Interviewer: What is the target, and where does the binder sit?

Designer: It is a bacterial HPt domain-containing protein, possibly just one domain of it. The binder, a nanobody, sits against a helical surface that mixes hydrophobic, polar and charged side chains. Every structure and outcome here is a computed prediction, not a laboratory measurement.

Interviewer: The target sequence is: MTQSGYTVTVAKDLADLIPSFMSNRRKELETLRTALAASDFEELRRLGHRMKGAGSSYGFDLVSTIGKTIEDAAKASDAATIGSNLDTYEDYLAKVEIVYE

The starting nanobody is: QWQLVESGGGLVQAGGSLRLSCTASGFISSLKGIGWYRQTAGNEREWVAFIYSKGGTLYADSVKGRFTISRDNAKNTVYLQMNSLKPEDTAVYYCAASLSDPAPDDDDEFDYWGQGTPVTVSS

Predicted starting complex, target first:
Amino acid sequence: MTQSGYTVTVAKDLADLIPSFMSNRRKELETLRTALAASDFEELRRLGHRMKGAGSSYGFDLVSTIGKTIEDAAKASDAATIGSNLDTYEDYLAKVEIVYE
Amino acid sequence: QWQLVESGGGLVQAGGSLRLSCTASGFISSLKGIGWYRQTAGNEREWVAFIYSKGGTLYADSVKGRFTISRDNAKNTVYLQMNSLKPEDTAVYYCAASLSDPAPDDDDEFDYWGQGTPVTVSS
């Protein structure tokens, strides 16, 4: 059973863009983990901000929520919150189900 | 290689409308995606709207319900209809295009950019 935040509805005429969008999300996750390992909180803030916008543009609400949380945590240098949210993001990307209408 | 030329910018009072045009030198149907970005001085470019070759459209939250992107393949032109304009819409507007399936949230995935057309919305 997919959790409600793990199902996203996308217009059929945008379907071909979804592999690129998802690939960019997985690259983004790697970049975020590298930035966290380097304690680069300004980079984490910037990436969180972009992640928030990317999620909202396609209707991936959880991506937007995680992006906002990472942005705010980066401003506070809160590495633990960022780390737990990257774990959630990884799980989400592995499980998200996309429905085309 | 592609050239994109924006037009239609100008000065308009708040609440007004403008239509921007982006005309391509080659067949617009060969482009995978065309988007509009905007930039104010000292800030990063902000994505505004995107139209996919198959017709799907996406909008930044700040412009949803006010801006409409459309295309006319016969004229090799993409339009951005901007209604209910606000002073915060003041910017230089850029058209961008990609030959591959871009992620519209990532301006590095766009291969070609126009010169920009300034839009000023007075209060």
């Amino acid at each position: 059973m997919t959790q409600s935040g793990y199902t996203v509805t996308v217009a059929k005429d945008l379907a071909d863009l979804i592999p690129s969008f998802m690939s960019n999300r997985r690259k983004e996750l790697e970049t975020l983990r590298t930035a966290l390992a380097a304690s680069d909180f300004e980079e984490l803030r910037r990436l969180g901000h972009r992640m928030k916008g990317a999620g909202s543009s396609y209707g991936f609400d959880l991506v937007s929520t995680i992006g906002k949380t990472i942005e705010d945590a980066a401003k506070a240098s809160d590495a633990a919150t960022i780390g737990s949210n990257l774990d959630t993001y990884e799980d989400y990307l592995a499980k998200v189900e996309i429905v085309y209408e | 290689q592609w050239q994109l030329v924006e037009s239609g910018g100008g000065l308009v009072q708040a609440g007004g409308s403008l239509r921007l045009s982006c005309t391509a030198s080659g067949f617009i149907s060969s482009l995978k995606g065309i988007g509009w970005y905007r930039q104010t001085a000292g800030n990063e470019r902000e994505w505004v709207a995107f139209i996919y070759s198959k017709g799907g459209t996406l909008y930044a939250d700040s412009v949803k319900g006010r801006f409409t992107i459309s295309r006319d393949n016969a004229k090799n032109t993409v339009y951005l209809q901007m209604n209910s304009l606000k002073p915060e819409d003041t910017a230089v507007y850029y058209c961008a295009a990609s030959l591959s399936d871009p992620a519209p949230d990532d301006d590095d995935e766009f291969d070609y950019w126009g010169q920009g057309t300034p839009v000023t919305v007075s209060s």

Numbering runs sequentially along each chain, without an antibody scheme. How do they meet?

Designer: The binder's CDR2 loop covers target D13, L14, D16, L17 and Y58. Its CDR3 loop reaches target L17, S20, N24, R50, A54 and Y58, while framework W47 rests on target S57. Each round makes swaps in the incumbent, the best binder so far.

Interviewer: What happens to affinity with Y52W+P102D?

Designer: Predicted affinity falls. In CDR2, Y52 lies against target L14, D16 and L17, while CDR3's P102 only grazes the target. The variant has no reliable placement, so whether the larger ring or the new charge hurts is unclear.

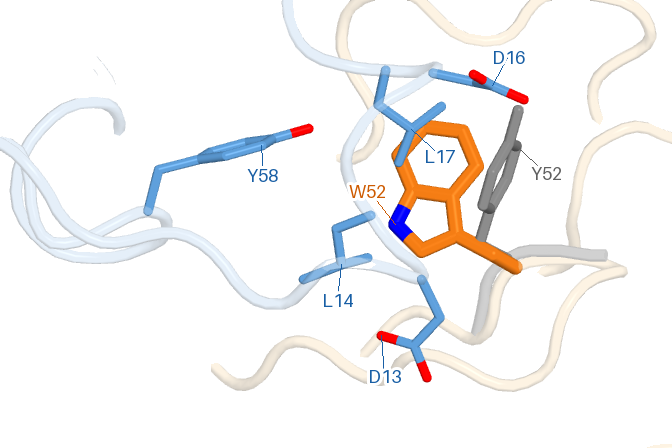
Y52W laid onto the earlier pose, with the old side chain gray, the new one orange, and target residues including L14, D16 and L17 blue. Throughout, dashed lines are the polar contacts of just the one model drawn; the text counts only contacts that most of the models share.

Interviewer: Briefly, L58I+A103S+P104V and binding?

Designer: The set is predicted to impair it. In the incumbent, binder L58 touches target L14 and Y58, binder P104 meets that same tyrosine, and binder A103 skims target N24. The variant's position is uncertain, so contacts cannot explain the loss.

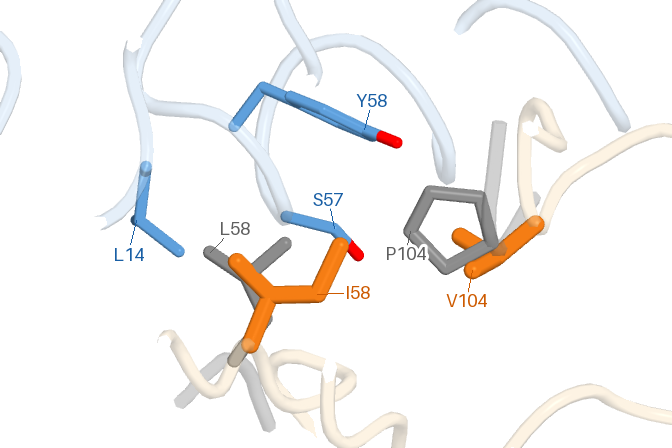
L58I and P104V beside target L14, S57 and Y58.

Interviewer: Is G55D+D101K+A103Y+D106K expected to keep, gain or lose binding?

Designer: It is likely to lose binding. Binder D101 contacts target L17 and S20, and binder D106 forms a salt bridge with target R50. Lysine facing that arginine could be repelled, but four swaps and no dependable pose leave the cause open.

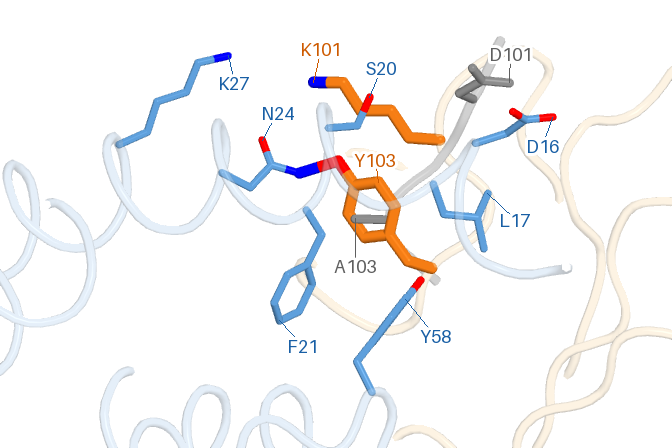
A103Y and D101K near target D16, L17, S20 and N24.

Interviewer: Does F50N+Y52L+A103L+D105N compromise recognition?

Designer: Yes, predicted recognition suffers. The binder gives up two CDR2 rings covering target L17, plus the charge of CDR3's D105 beside target A54. Polar asparagine may cover leucine poorly, though no clear pose emerges to support that.

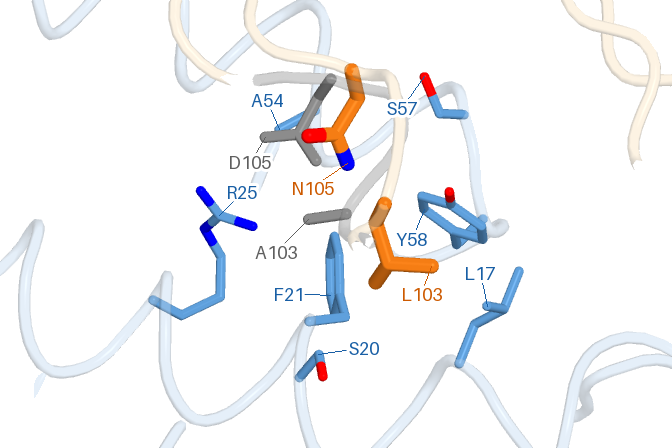
D105N and A103L near target F21, R25 and A54.

Interviewer: Is L58F+E109R an improvement or a regression?

Designer: A predicted regression, so the starting design remains the incumbent. Phenylalanine may crowd the spot binder L58 fills against target L14 and Y58, and arginine replaces a CDR3 glutamate that hydrogen-bonds to target N24. The new contacts are uncertain.

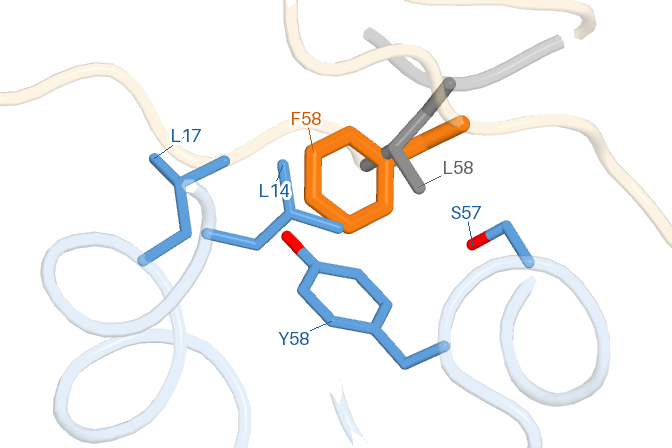
L58F beside target L14, L17, S57 and Y58.

Interviewer: What happens to affinity with G55D+D101Y+P104V+D108E?

Designer: Predicted affinity rises, and this becomes the incumbent. Binder Y101 keeps the contact with target L17 and the backbone hydrogen bond to target S20, and adds packing and a hydrogen bond with target D16. Tyrosine plausibly suits that acidic neighbour better than aspartate does. Binder V104 still touches target Y58 and adds a backbone hydrogen bond to it, while binder D55 and E108 make no lasting contact.

Elsewhere, framework E44 gains a salt bridge with target R46, and binder D106 loses its bridge to target R50. No single swap can take the credit.

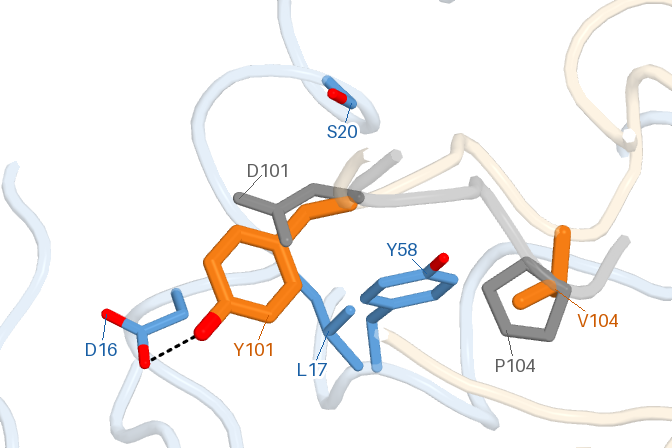
D101Y and P104V with target D16, L17, S20 and Y58.

Interviewer: Briefly, Y101D+P102Y and binding?

Designer: The pair greatly impairs modelled binding. It returns an acid to the vicinity of target D16 and removes a proline that may shape CDR3. Either could matter, as the variant cannot be placed reliably.

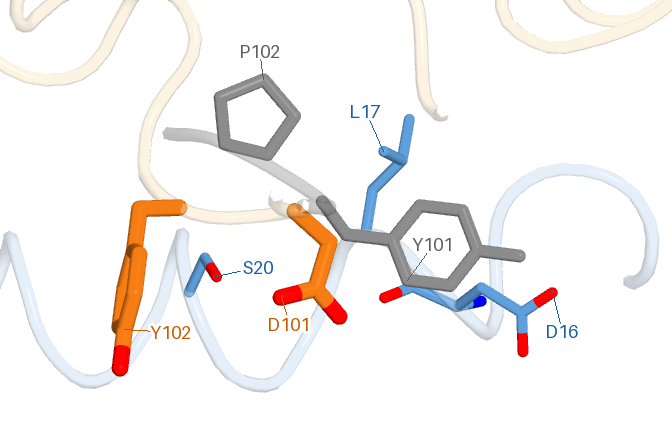
Y101D and P102Y laid onto the earlier pose by target D16, L17 and S20.

Interviewer: Should L58W+Y101V keep, gain or lose binding?

Designer: It is likely to lose a great deal. Valine cannot supply tyrosine's side-chain hydrogen bond to target D16, and tryptophan may be too large against target L14, S57 and Y58. Without a trustworthy pose, both explanations are inferences.

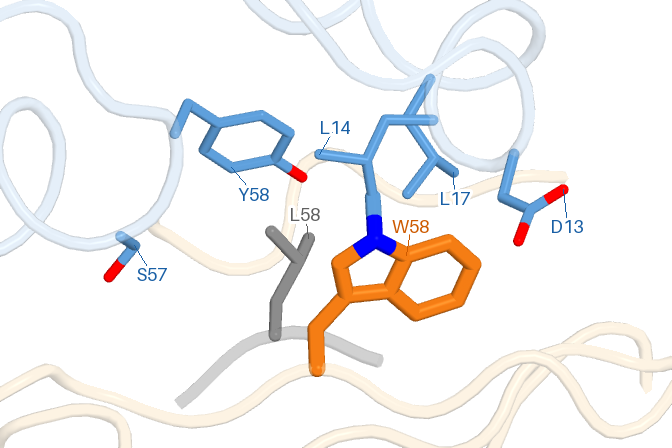
L58W near target L14, S57 and Y58.

Interviewer: Does S100K+A103S compromise recognition?

Designer: No, predicted recognition improves, and both CDR3 swaps carry forward. Binder position 100 has no stable target contact before or after, and serine at 103 touches target S20 and N24 just as alanine does. A hydroxyl may suit those polar neighbours, but the contacts don't explain the gain.

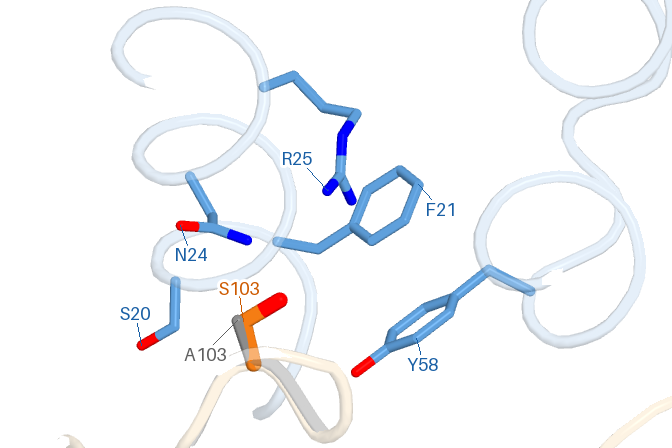
A103S beside target S20, F21 and N24.

Interviewer: Is Y52T+L58I+S98A an improvement or a regression?

Designer: A predicted improvement, and the new incumbent. Binder T52 keeps only target L17, giving up tyrosine's contacts with target D13 and L14. Binder I58 trades target L14 for S57 while holding target Y58, and CDR3's A98 stays off the interface. Binder K54 gains a salt bridge with target D16, perhaps because a slimmer CDR2 settles differently, while binder D106 loses one with target K27.

The incumbent now holds L58I, A103S and P104V, which lose as a set in the starting design. Their value appears to depend on context.

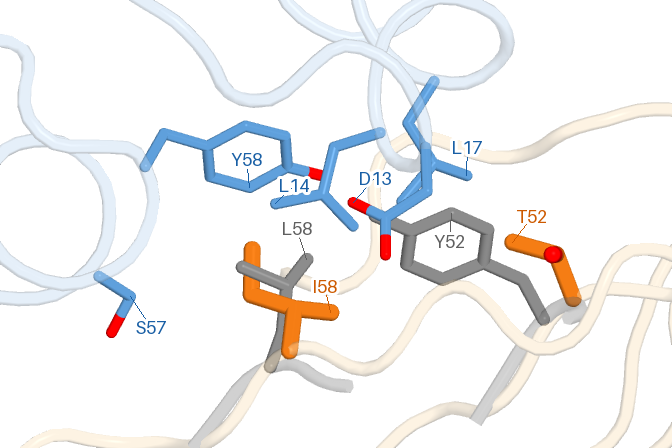
L58I and Y52T with target L14, L17, S57 and Y58.

Interviewer: What happens to affinity with F50Y+G56H+I58W+S103M?

Designer: Computed affinity falls sharply. All four binder positions grow: 50 against target L17, 56 near target D13 and L14, 58 against target S57 and Y58, and 103 against target N24. Crowding is plausible, though there is no settled pose to inspect.

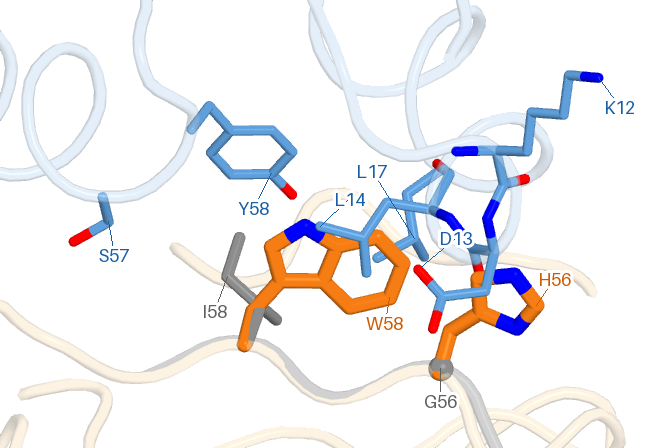
I58W and G56H laid onto the earlier pose by target D13, L14, S57 and Y58.

Interviewer: Briefly, G56H+S103M and binding?

Designer: They severely impair predicted binding, even with binder F50 and I58 intact. Placement is again uncertain. I infer that at least one of these small binder residues, G56 near target D13 or S103 against target N24, has little room to grow.

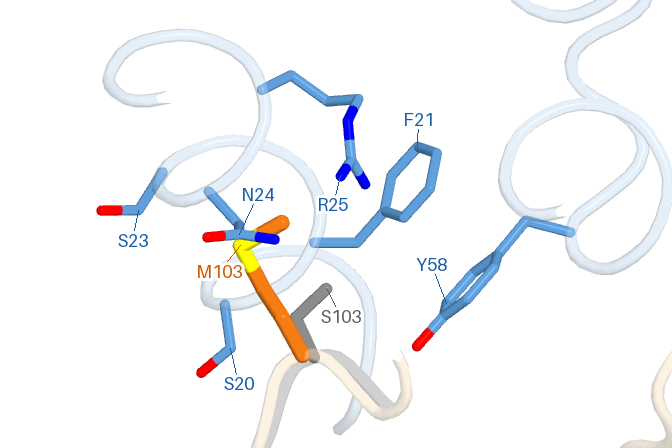
S103M laid onto the earlier pose by target S20, F21 and N24.

Interviewer: Is Y101D+V104P expected to keep, gain or lose binding?

Designer: It is likely to lose heavily. Binder D101 retains only the backbone hydrogen bond to target S20, dropping target D16 and L17. Binder P104 touches target L17 instead of Y58, and proline has no backbone NH to donate. New hydrogen bonds from binder T52 and S103 apparently fail to compensate. This supports the Y101 and V104 pair without separating them.

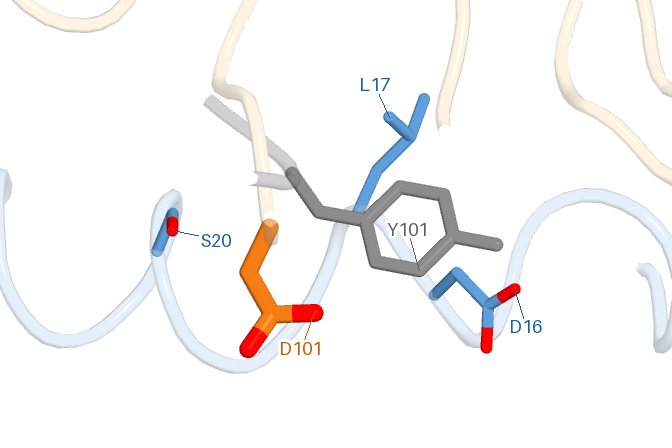
Y101D beside target D16, L17 and S20.

Interviewer: Does F50Y+I58P+P102G compromise recognition?

Designer: Yes, predicted recognition is badly compromised. A hydroxyl arrives beside hydrophobic target L17, proline may distort the binder strand facing target S57 and Y58, and glycine may loosen CDR3. No convincing pose distinguishes these possibilities.

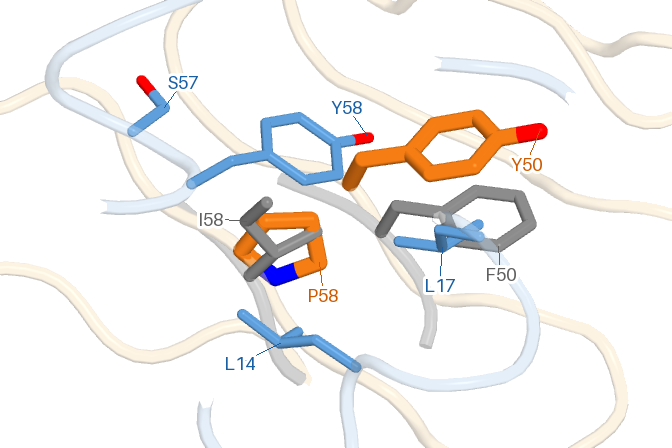
I58P and F50Y near target L14, L17, S57 and Y58.

Interviewer: Is Y101A+D105I an improvement or a regression?

Designer: A large predicted regression. Binder A101 keeps target L17 and S20 but loses target D16. Binder I105 still touches target A54 and avoids aspartate's like-charge approach to target E28, but forfeits a salt bridge with target R25. Binder V104 also loses its backbone bond to target Y58. Hydrophobic contact alone seems insufficient here.

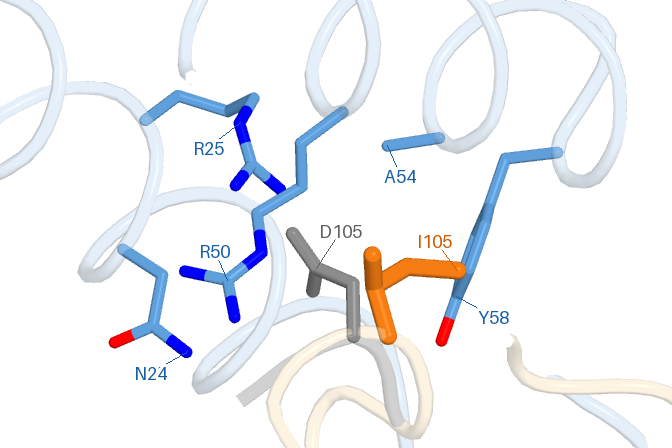
D105I among target N24, R25, R50 and A54.

Interviewer: What happens to affinity with G56A+F110Y?

Designer: Predicted affinity rises, and both swaps are kept. Where glycine only brushes target D13 and L14, binder A56 rests against D13, suggesting that a methyl fits where histidine may not. CDR3 position 110 makes no persistent contact either way. Binder V104 gains target L17, binder D106 and E109 hydrogen-bond to target N24, and binder D105 no longer sits close to target E28. Either swap could drive those shifts.

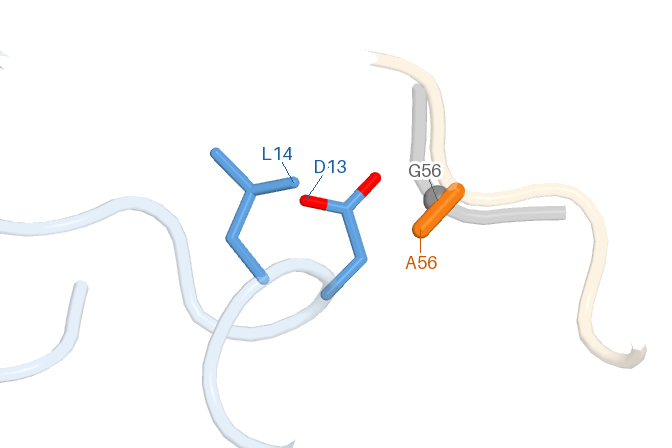
G56A beside target D13 and L14.

Interviewer: Briefly, Y59Q+P102I and binding?

Designer: They are predicted to impair it, so the incumbent stays. In CDR2, Q59 preserves the backbone hydrogen bond to target S57, and binder I102 touches as lightly as proline. However, binder Y101 loses target L17 and binder E109 loses its bond to target N24, so the harm may come indirectly through loop shape.

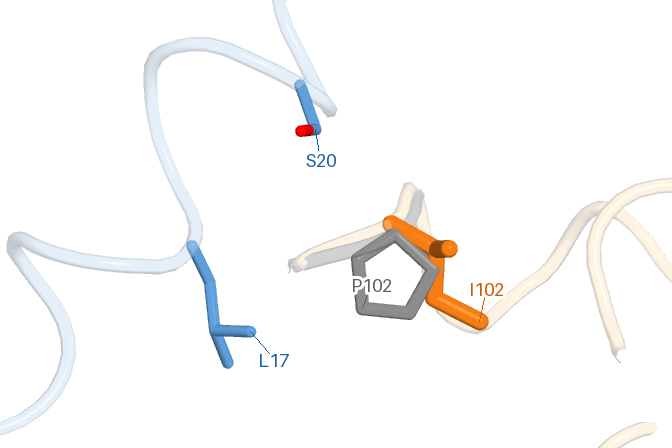
P102I near target L17 and S20.

Interviewer: Which design is best overall?

Designer: The one carrying Y52T+G55D+G56A+L58I+S98A+S100K+D101Y+A103S+P104V+D108E+F110Y. It is predicted to be far better than the start, with a confidently modelled interface. Its sequence is: QWQLVESGGGLVQAGGSLRLSCTASGFISSLKGIGWYRQTAGNEREWVAFITSKDATIYADSVKGRFTISRDNAKNTVYLQMNSLKPEDTAVYYCAAALKYPSVDDDEEYDYWGQGTPVTVSS

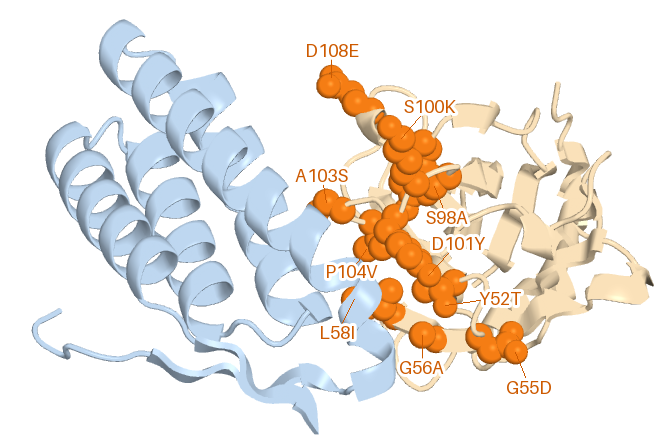
The final complex, with the target pale blue, the binder pale orange and side chains that differ from the start as orange spheres.

Interviewer: What does this target want from a binder?

Designer: In CDR3, the predictions favor tyrosine at 101, spanning target D16, L17 and S20, together with valine at 104 against target L17 and Y58. They favor keeping acids at binder 105 and 106: in the best design both pair with target R50, and 105 also pairs with target R25. Binder S103 and E109 give target N24 polar partners.

In CDR2, they favor phenylalanine at 50 and compact threonine at 52 over target L17, lysine at 54 for target D16, alanine at 56 against target D13, and isoleucine at 58 against target S57 and Y58. Framework E44, W47 and D61 meet target R46, S57 and S56 respectively, though no swap tests them.

The predictions disfavor replacing binder Y101 or P102, removing the acids at 105 and 106, and putting bulky residues at 56, 58 or 103. Every round combines swaps, so these preferences are inferred from combinations and may shift in another background.